Designing a minibinder for a Pseudoalteromonas alpha/beta hydrolase

How can one small protein complement a surface that mixes oily rings with charged and polar groups? Burying hydrocarbon releases ordered water, but burying a polar group is costly unless it finds a partner. This site, on an alpha/beta hydrolase from an unclassified Pseudoalteromonas, poses both demands.

Target sequence, possibly one domain of the protein: MNDAIKWLKQHHKLYMIDTKKIAVLGASSGAHMATLFGAMSTNHDTKSPYEAVQAIVNIDGVADLTSTAARMFEDKPGKISYAALWLGGRYAQEPKRWHAVSPVEYLSKHTPATLFINSSHDRFHVGRDAFVAQLIKNNVHQQVHTIPDTPHTFWLFHPWVDEMRSVLASFLNKVLVEENPR

Starting binder, 74 residues in three helices and their loops: MLSPEQIEAALEQIEALATKPEPDDDDIDQIFGLINALAPYLTPEQKARVAKVFAENEGNMFKQARGAGAKLVD

However plausible they look, all structures and binding effects here are computed, and none is measured. Each step mutates the parent sequence, meaning the best design so far, and is compared with it. Mutated residues belong to the binder, and the partners they touch belong to the target.

Step 1. Problem: Asp26, in helix 2, forms salt bridges with Lys76 and Arg123, while Leu38 has no lasting partner. What does p.Asp26Met + p.Leu38Phe do? Solution: Predicted affinity decreases, and the parent stays. Met26 rests on Arg123 and Phe38 reaches Leu85. Contacts shift elsewhere: binder Gln30 gains hydrogen bonds, but binder Asp29 loses its bond to Tyr82. The rearrangement may cost more than it returns, though neither mutation is isolated.

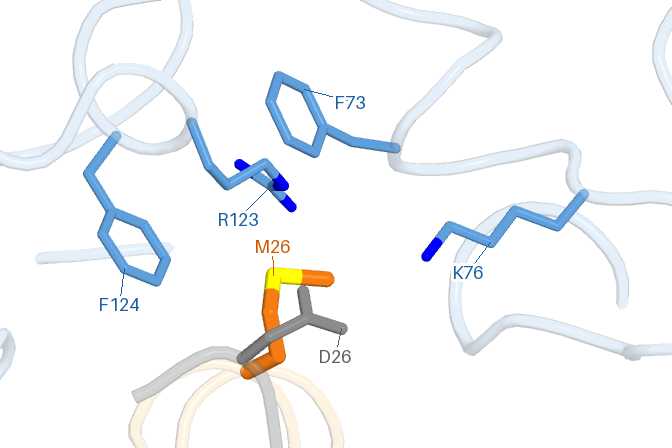
p.Asp26Met near target Lys76 and Arg123, with the old side chain gray, the new one orange and target residues blue. These views use one predicted model apiece and draw its polar contacts as dashes; the discussion ignores those that don't recur across predictions.

Step 2. Problem: Gln30, in helix 2, grazes Ile80 and Tyr82, and loop residue Lys71 makes a backbone hydrogen bond with His158. How does p.Gln30Leu + p.Lys71Leu fare? Solution: It is strongly disfavored by the calculation, which finds no reliable binding geometry. Leucine can make the same backbone bond, so the old contacts offer no clear explanation.

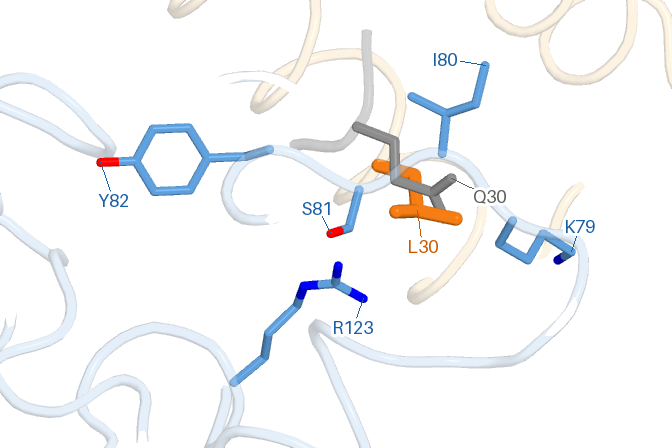
p.Gln30Leu beside target Lys79, Ile80 and Tyr82.

Step 3. Problem: In helix 2, Asp29 hydrogen-bonds to Ser28 and Tyr82 and pairs with Arg123, despite sitting near the like-charged Glu74. Leu34 lies against Ile80 and Tyr82. What follows from p.Asp29Glu + p.Leu34Gln? Solution: The variant is far less likely to bind, by the model, and has no trustworthy pose. A longer acid may overshoot its partners, or a polar amide may suit the oily patch poorly.

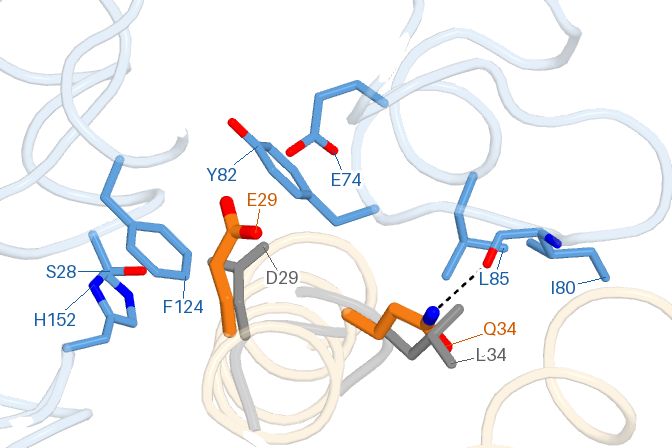
p.Asp29Glu + p.Leu34Gln among target Ser28, Glu74, Ile80 and Tyr82.

Step 4. Problem: Ala70, in the loop after helix 3, touches Phe157 and Trp160. What happens when p.Ala70Gly removes its methyl group? Solution: Predicted affinity increases, and the variant becomes the parent sequence. Gly70 only brushes Phe157, His158 and Trp160, while binder Ala65 exchanges Trp160 for Pro151. Glycine's small size or backbone freedom probably lets the loop settle more comfortably.

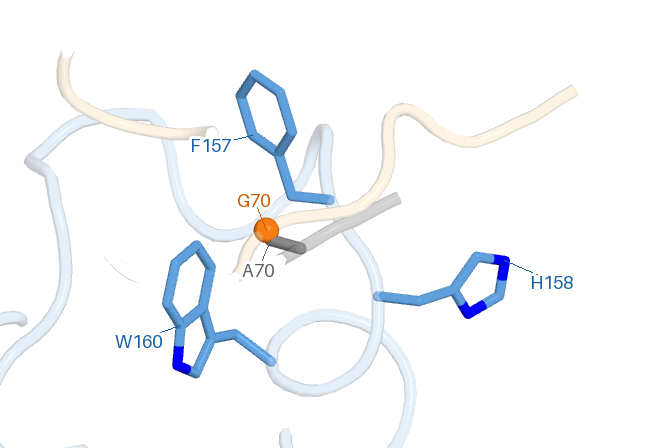
p.Ala70Gly beside target Phe157, His158 and Trp160.

Step 5. Problem: Asp26 now pairs with Arg123 alone, and Phe54, in helix 3, touches Ala4. What is the effect of p.Asp26Ile + p.Phe54Tyr? Solution: Predicted affinity is essentially unchanged, so the parent stays. Ile26 nestles against Phe73, His121, Arg123 and Phe124, and Tyr54 adds Asp3. Binder Asp25 and Asp29 lose hydrogen bonds to His121 and His152, respectively. New packing may offset the lost polar contacts, suggesting that this salt bridge is negotiable.

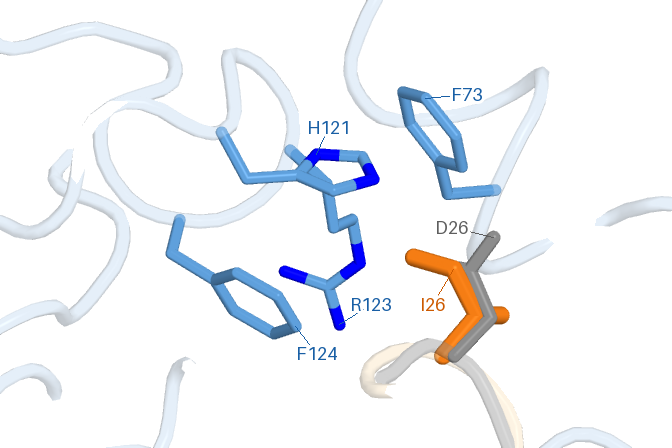
p.Asp26Ile among target Phe73, His121, Arg123 and Phe124.

Step 6. Problem: In helix 3, Glu58 has no regular partner, and Ala65 sits against Pro151 and Phe157. Where does p.Glu58Arg + p.Ala65His lead? Solution: It underperforms badly in silico. Arg58 finds no steady partner either, while His65 adds Trp160 and a hydrogen bond to Thr153. More contacts need not mean a better fit: the ring may crowd a space suited to a methyl group.

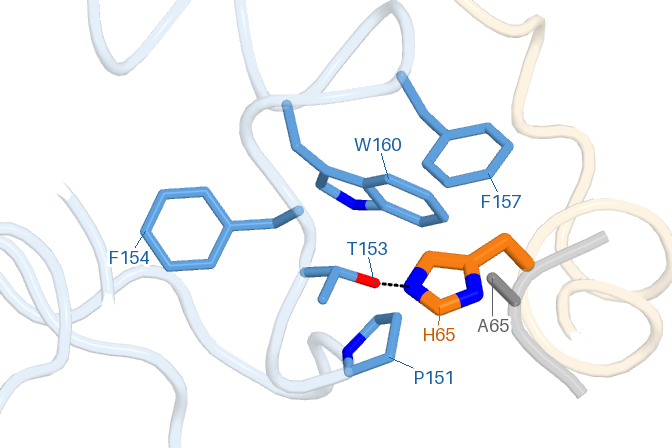
p.Ala65His near target Pro151, Thr153, Phe157 and Trp160.

Step 7. Problem: Loop residue Leu2 touches Leu85, and Asp29 engages Ser28, Tyr82, Arg123, Phe124 and His152. What should we expect of p.Leu2Phe + p.Asp29Pro? Solution: Predicted affinity is much lower. Phe2 keeps Leu85 and Pro29 lies against Phe124 and His152, but the hydrogen bonds and salt bridge at position 29 vanish. That loss, along with proline's tendency to distort helices, is the likelier cause.

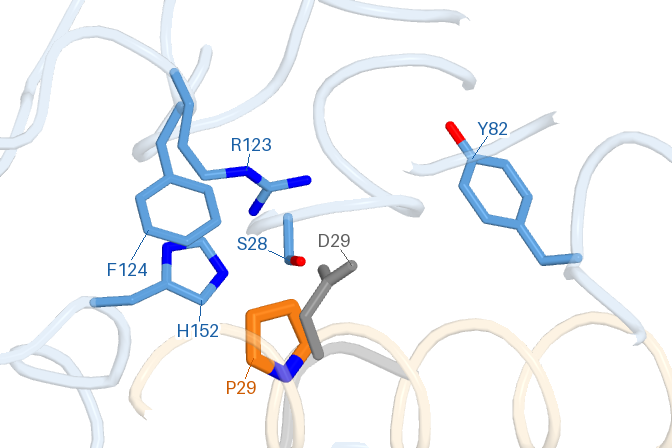
p.Asp29Pro among target Ser28, Tyr82, Arg123, Phe124 and His152.

Step 8. Problem: Gly70 skims Phe157, His158 and Trp160. What does an acid bring here, in p.Gly70Asp? Solution: The mutation is heavily disfavored by the calculation, and no dependable pose emerges. Aspartate restricts the backbone and would put a charge beside aromatic rings, and either could unsettle the loop.

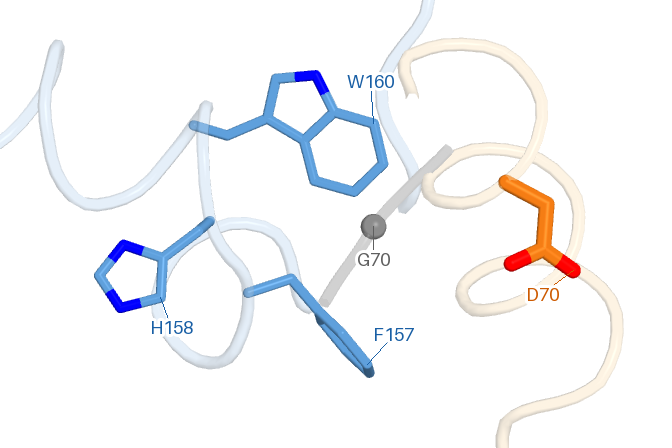
p.Gly70Asp overlaid on the parent's pose, beside target Phe157, His158 and Trp160.

Step 9. Problem: Gln13, in helix 1, touches Ile80 and hydrogen-bonds to its backbone. Phe32, in helix 2, now rests on Leu8. How does p.Gln13Arg + p.Phe32Tyr compare? Solution: It performs about equally in silico and is not adopted. Arg13 keeps the packing without the bond, and Tyr32 shifts to Trp7 and Leu156. Binder Gln30 gains Lys79 as binder Leu34 loses Tyr82, so the exchanges plausibly cancel.

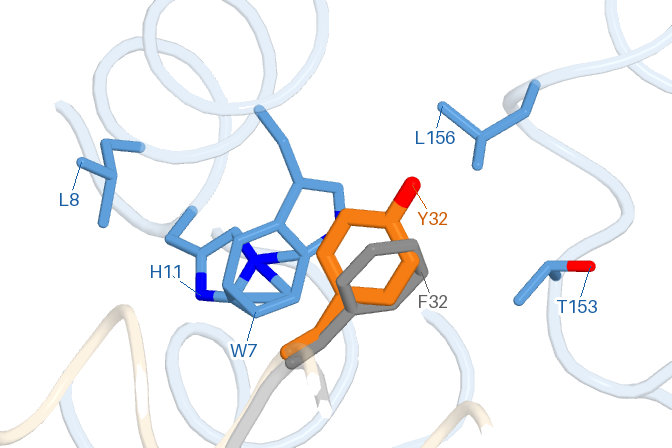
p.Phe32Tyr near target Trp7, Leu8 and Leu156.

Step 10. Problem: In helix 2, Asp25 hydrogen-bonds to His121 and the His152 backbone and lies against Phe124 and Pro151. Ile28 hardly reaches Thr153. What comes of p.Asp25Leu + p.Ile28Thr? Solution: By the model, the design is much less likely to bind, with no convincing placement. Leucine's side chain cannot accept hydrogen bonds, a plausible cause, although threonine could also weaken the helix.

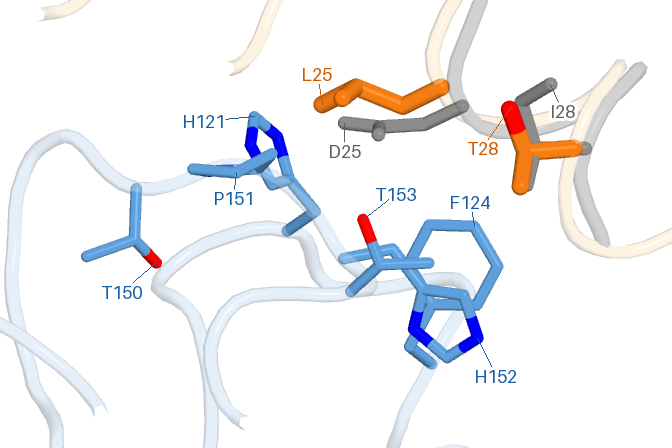
p.Asp25Leu + p.Ile28Thr near target His121, Phe124, His152 and Thr153.

Step 11. Problem: Glu58 lacks a steady partner, and loop residue Leu72 covers Leu156 and Phe157. What does p.Glu58Arg + p.Leu72Ile change? Solution: Predicted affinity holds about level, and the parent is kept. Arg58 stays unengaged, and Ile72 retains only Phe157. Both seem tolerated, which points toward His65 as the difficulty in step 6.

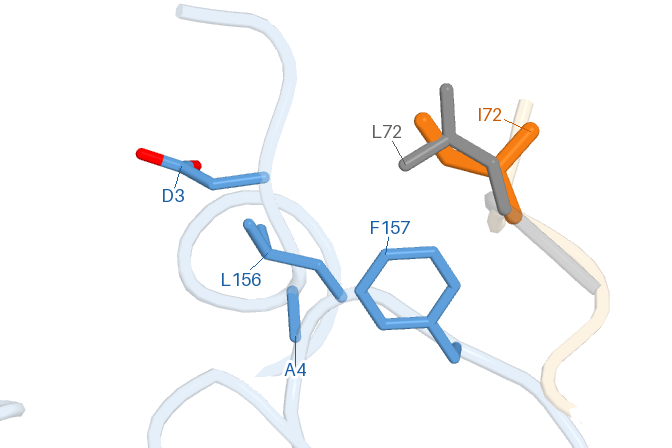
p.Leu72Ile beside target Leu156 and Phe157.

Step 12. Problem: Ala65 meets Pro151 and Phe157, and Leu72 meets Leu156 and Phe157. What about p.Ala65Lys + p.Leu72Ile? Solution: Predicted affinity decreases sharply, and the pose becomes uncertain. Since Ile72 appeared harmless in step 11, suspicion falls on Lys65. Like histidine, it is probably too large for this spot.

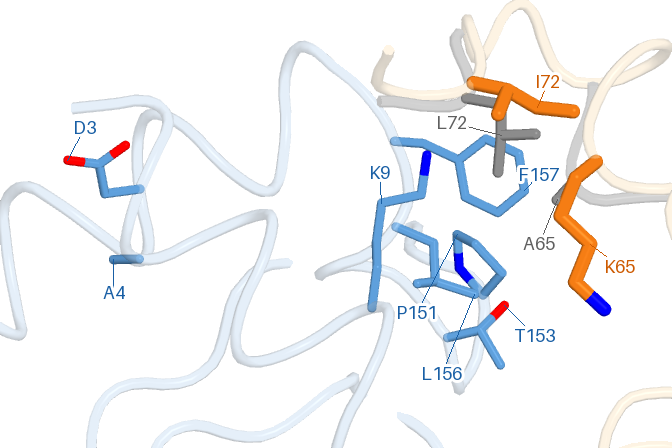
p.Ala65Lys + p.Leu72Ile near target Pro151, Leu156 and Phe157.

Step 13. Problem: Phe62, in helix 3, leans on Leu156 and Phe157, and Gly70 lightly touches Phe157, His158 and Trp160. How is p.Phe62Leu + p.Gly70Lys received? Solution: The calculation strongly disfavors it and cannot place the binder with confidence. Leucine offers less packing surface, and lysine may disturb the loop as aspartate seemed to. Their shares cannot be separated.

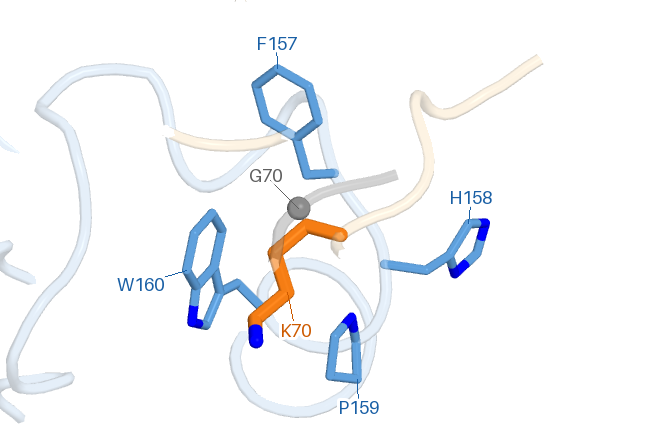
p.Gly70Lys beside target Phe157, His158, Pro159 and Trp160.

Step 14. Problem: The same two residues flank Phe157. What if both become alanine, in p.Phe62Ala + p.Gly70Ala? Solution: Predicted affinity is far lower, with no credible pose. Restoring Ala70 undoes step 4, but the starting design docked with that residue, so losing the ring at position 62 probably adds considerable damage.

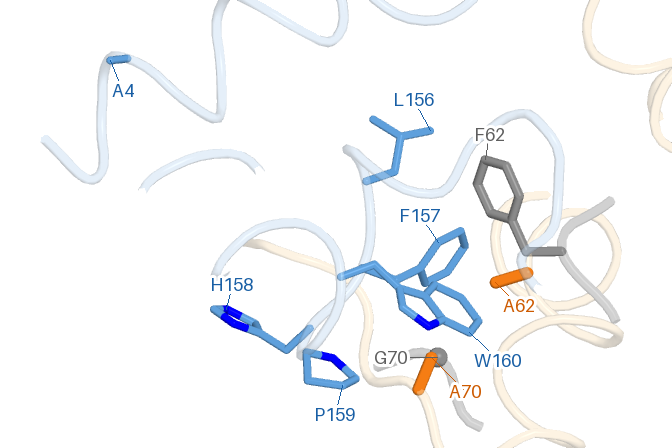
p.Phe62Ala + p.Gly70Ala near target Leu156, Phe157 and Trp160.

Step 15. Problem: Glu58 makes no persistent contact with the target. What does p.Glu58Ile do alone? Solution: The variant underperforms in silico. Ile58 is equally unengaged. Binder Phe62 gains Thr153, while binder Gln13 and Asp29 lose hydrogen bonds to Ile80 and His152. The effect looks indirect, perhaps because this helix position prefers polar, helix-friendly residues such as glutamate or arginine.

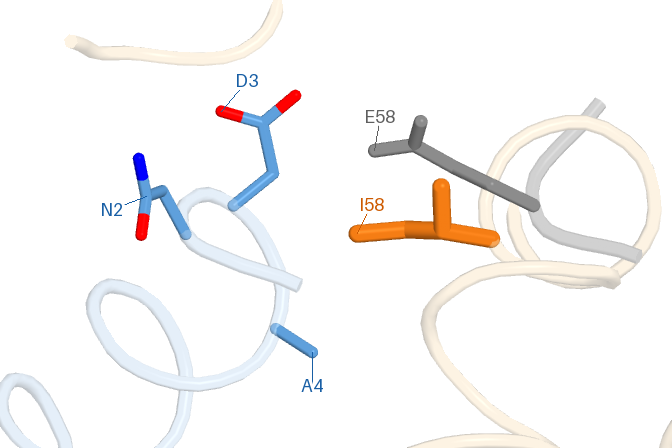
p.Glu58Ile with target Asn2, Asp3 and Ala4.

Step 16. Problem: Gln30 brushes Lys79, Ile80 and Tyr82, and Leu72 lies on Leu156 and Phe157. What results from p.Gln30Val + p.Leu72Ala? Solution: The design is less likely to bind, by the model. Val30 has no stable partner, and Ala72 keeps only Phe157. Ile72 also gave up Leu156 without evident harm, so the cause may instead be lost bulk at 72 or the lost amide at 30.

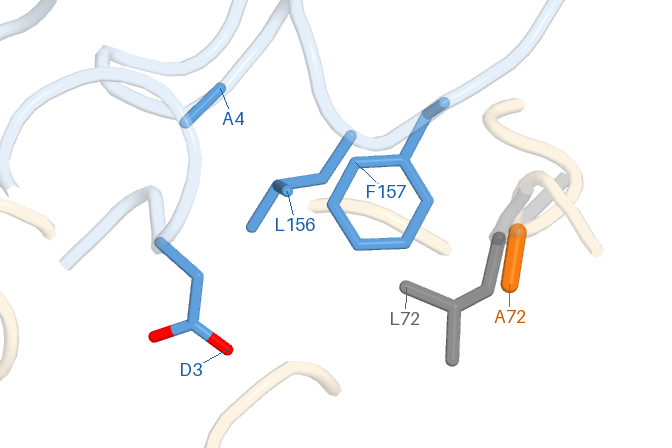
p.Leu72Ala beside target Leu156 and Phe157.

Step 17. Problem: Ala37, in helix 2, scarcely reaches Tyr82 and Leu85, and Phe62 rests on Leu156 and Phe157. What does p.Ala37Val + p.Phe62Trp do? Solution: Predicted affinity is higher, and both mutations enter the parent sequence. Val37 fits against Tyr82, Leu85 and Trp86, and Trp62 extends to Thr153. Binder Gln6 gains Leu85, though binder Asp29 loses its His152 bond. Fuller coverage of two hydrophobic patches is the likely reason, with the credit undivided.

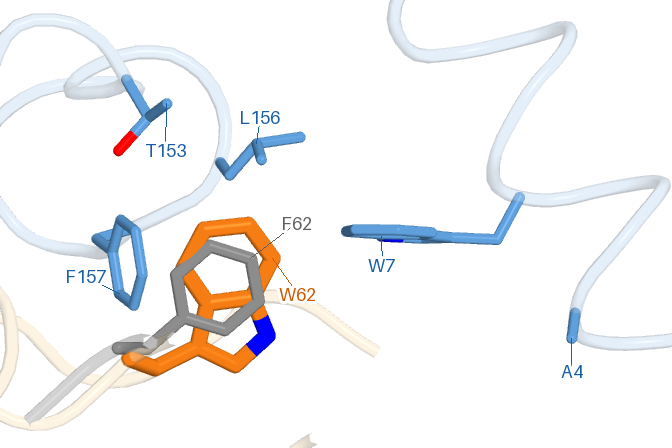
p.Phe62Trp near target Thr153, Leu156 and Phe157.

Step 18. Problem: Met1, at the binder's tip, has no regular partner, and Gln13 touches Ile80 and bonds to its backbone. How does p.Met1Gln + p.Gln13Glu fare? Solution: It is favored by the calculation and becomes the parent. Gln1 stays free, Glu13 keeps the packing without the bond, and binder Gln30 gains Lys79. Attraction between Glu13 and target Lys79 is conceivable, but no salt bridge appears, and the contacts leave the gain unexplained.

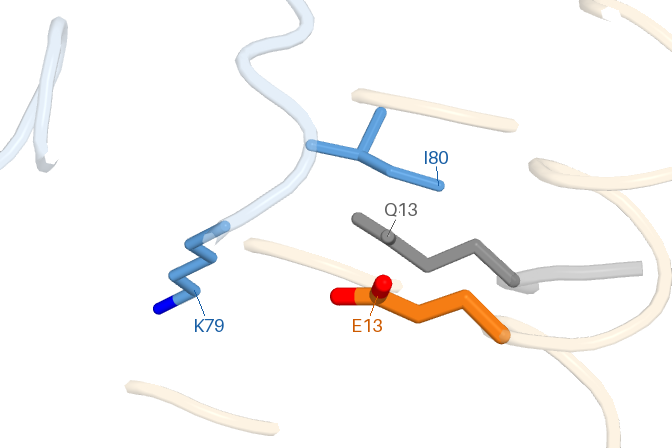
p.Gln13Glu beside target Lys79 and Ile80.

The best design carries p.Met1Gln + p.Gln13Glu + p.Ala37Val + p.Phe62Trp + p.Ala70Gly. It far outperforms the start in silico, with a confidently modelled interface.

Final sequence: QLSPEQIEAALEEIEALATKPEPDDDDIDQIFGLINVLAPYLTPEQKARVAKVFAENEGNMWKQARGAGGKLVD

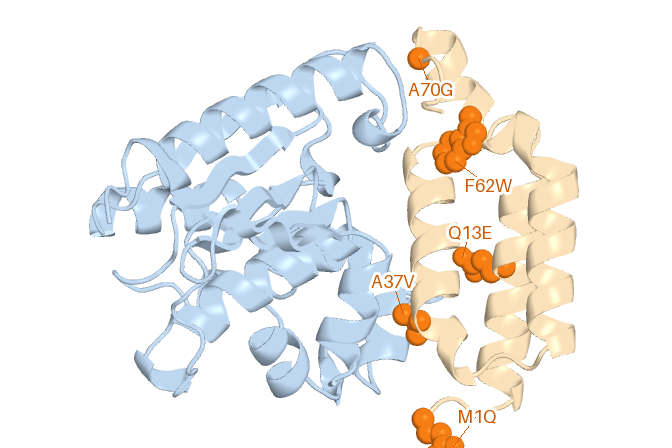
The final complex, with the target pale blue, the binder pale orange and the side chains that differ from the start as orange spheres.

What, then, does this target want? At its polar center, the predictions favor short acids: binder Asp25 for His121 and His152, and binder Asp29 for Tyr82 and Arg123. Position 26 appears to accept either aspartate or isoleucine. On the patch formed by target Tyr82, Leu85 and Trp86, they favor aliphatic side chains, binder Leu34 and Val37, with Glu13 and Gln30 nearby at target Ile80.

Around target Leu156, Phe157 and Trp160, they favor a large aromatic at binder position 62, alanine at 65, glycine at 70 and a bulky aliphatic at 72, while binder Lys71 and Val73 supply backbone hydrogen bonds. They advise against replacing the two central acids, shrinking 62, enlarging 65 or 70, and making 30 or 58 hydrophobic. Only the preferences at 58 and 70 rest on single mutations, and the others are inferred from pairs and contacts.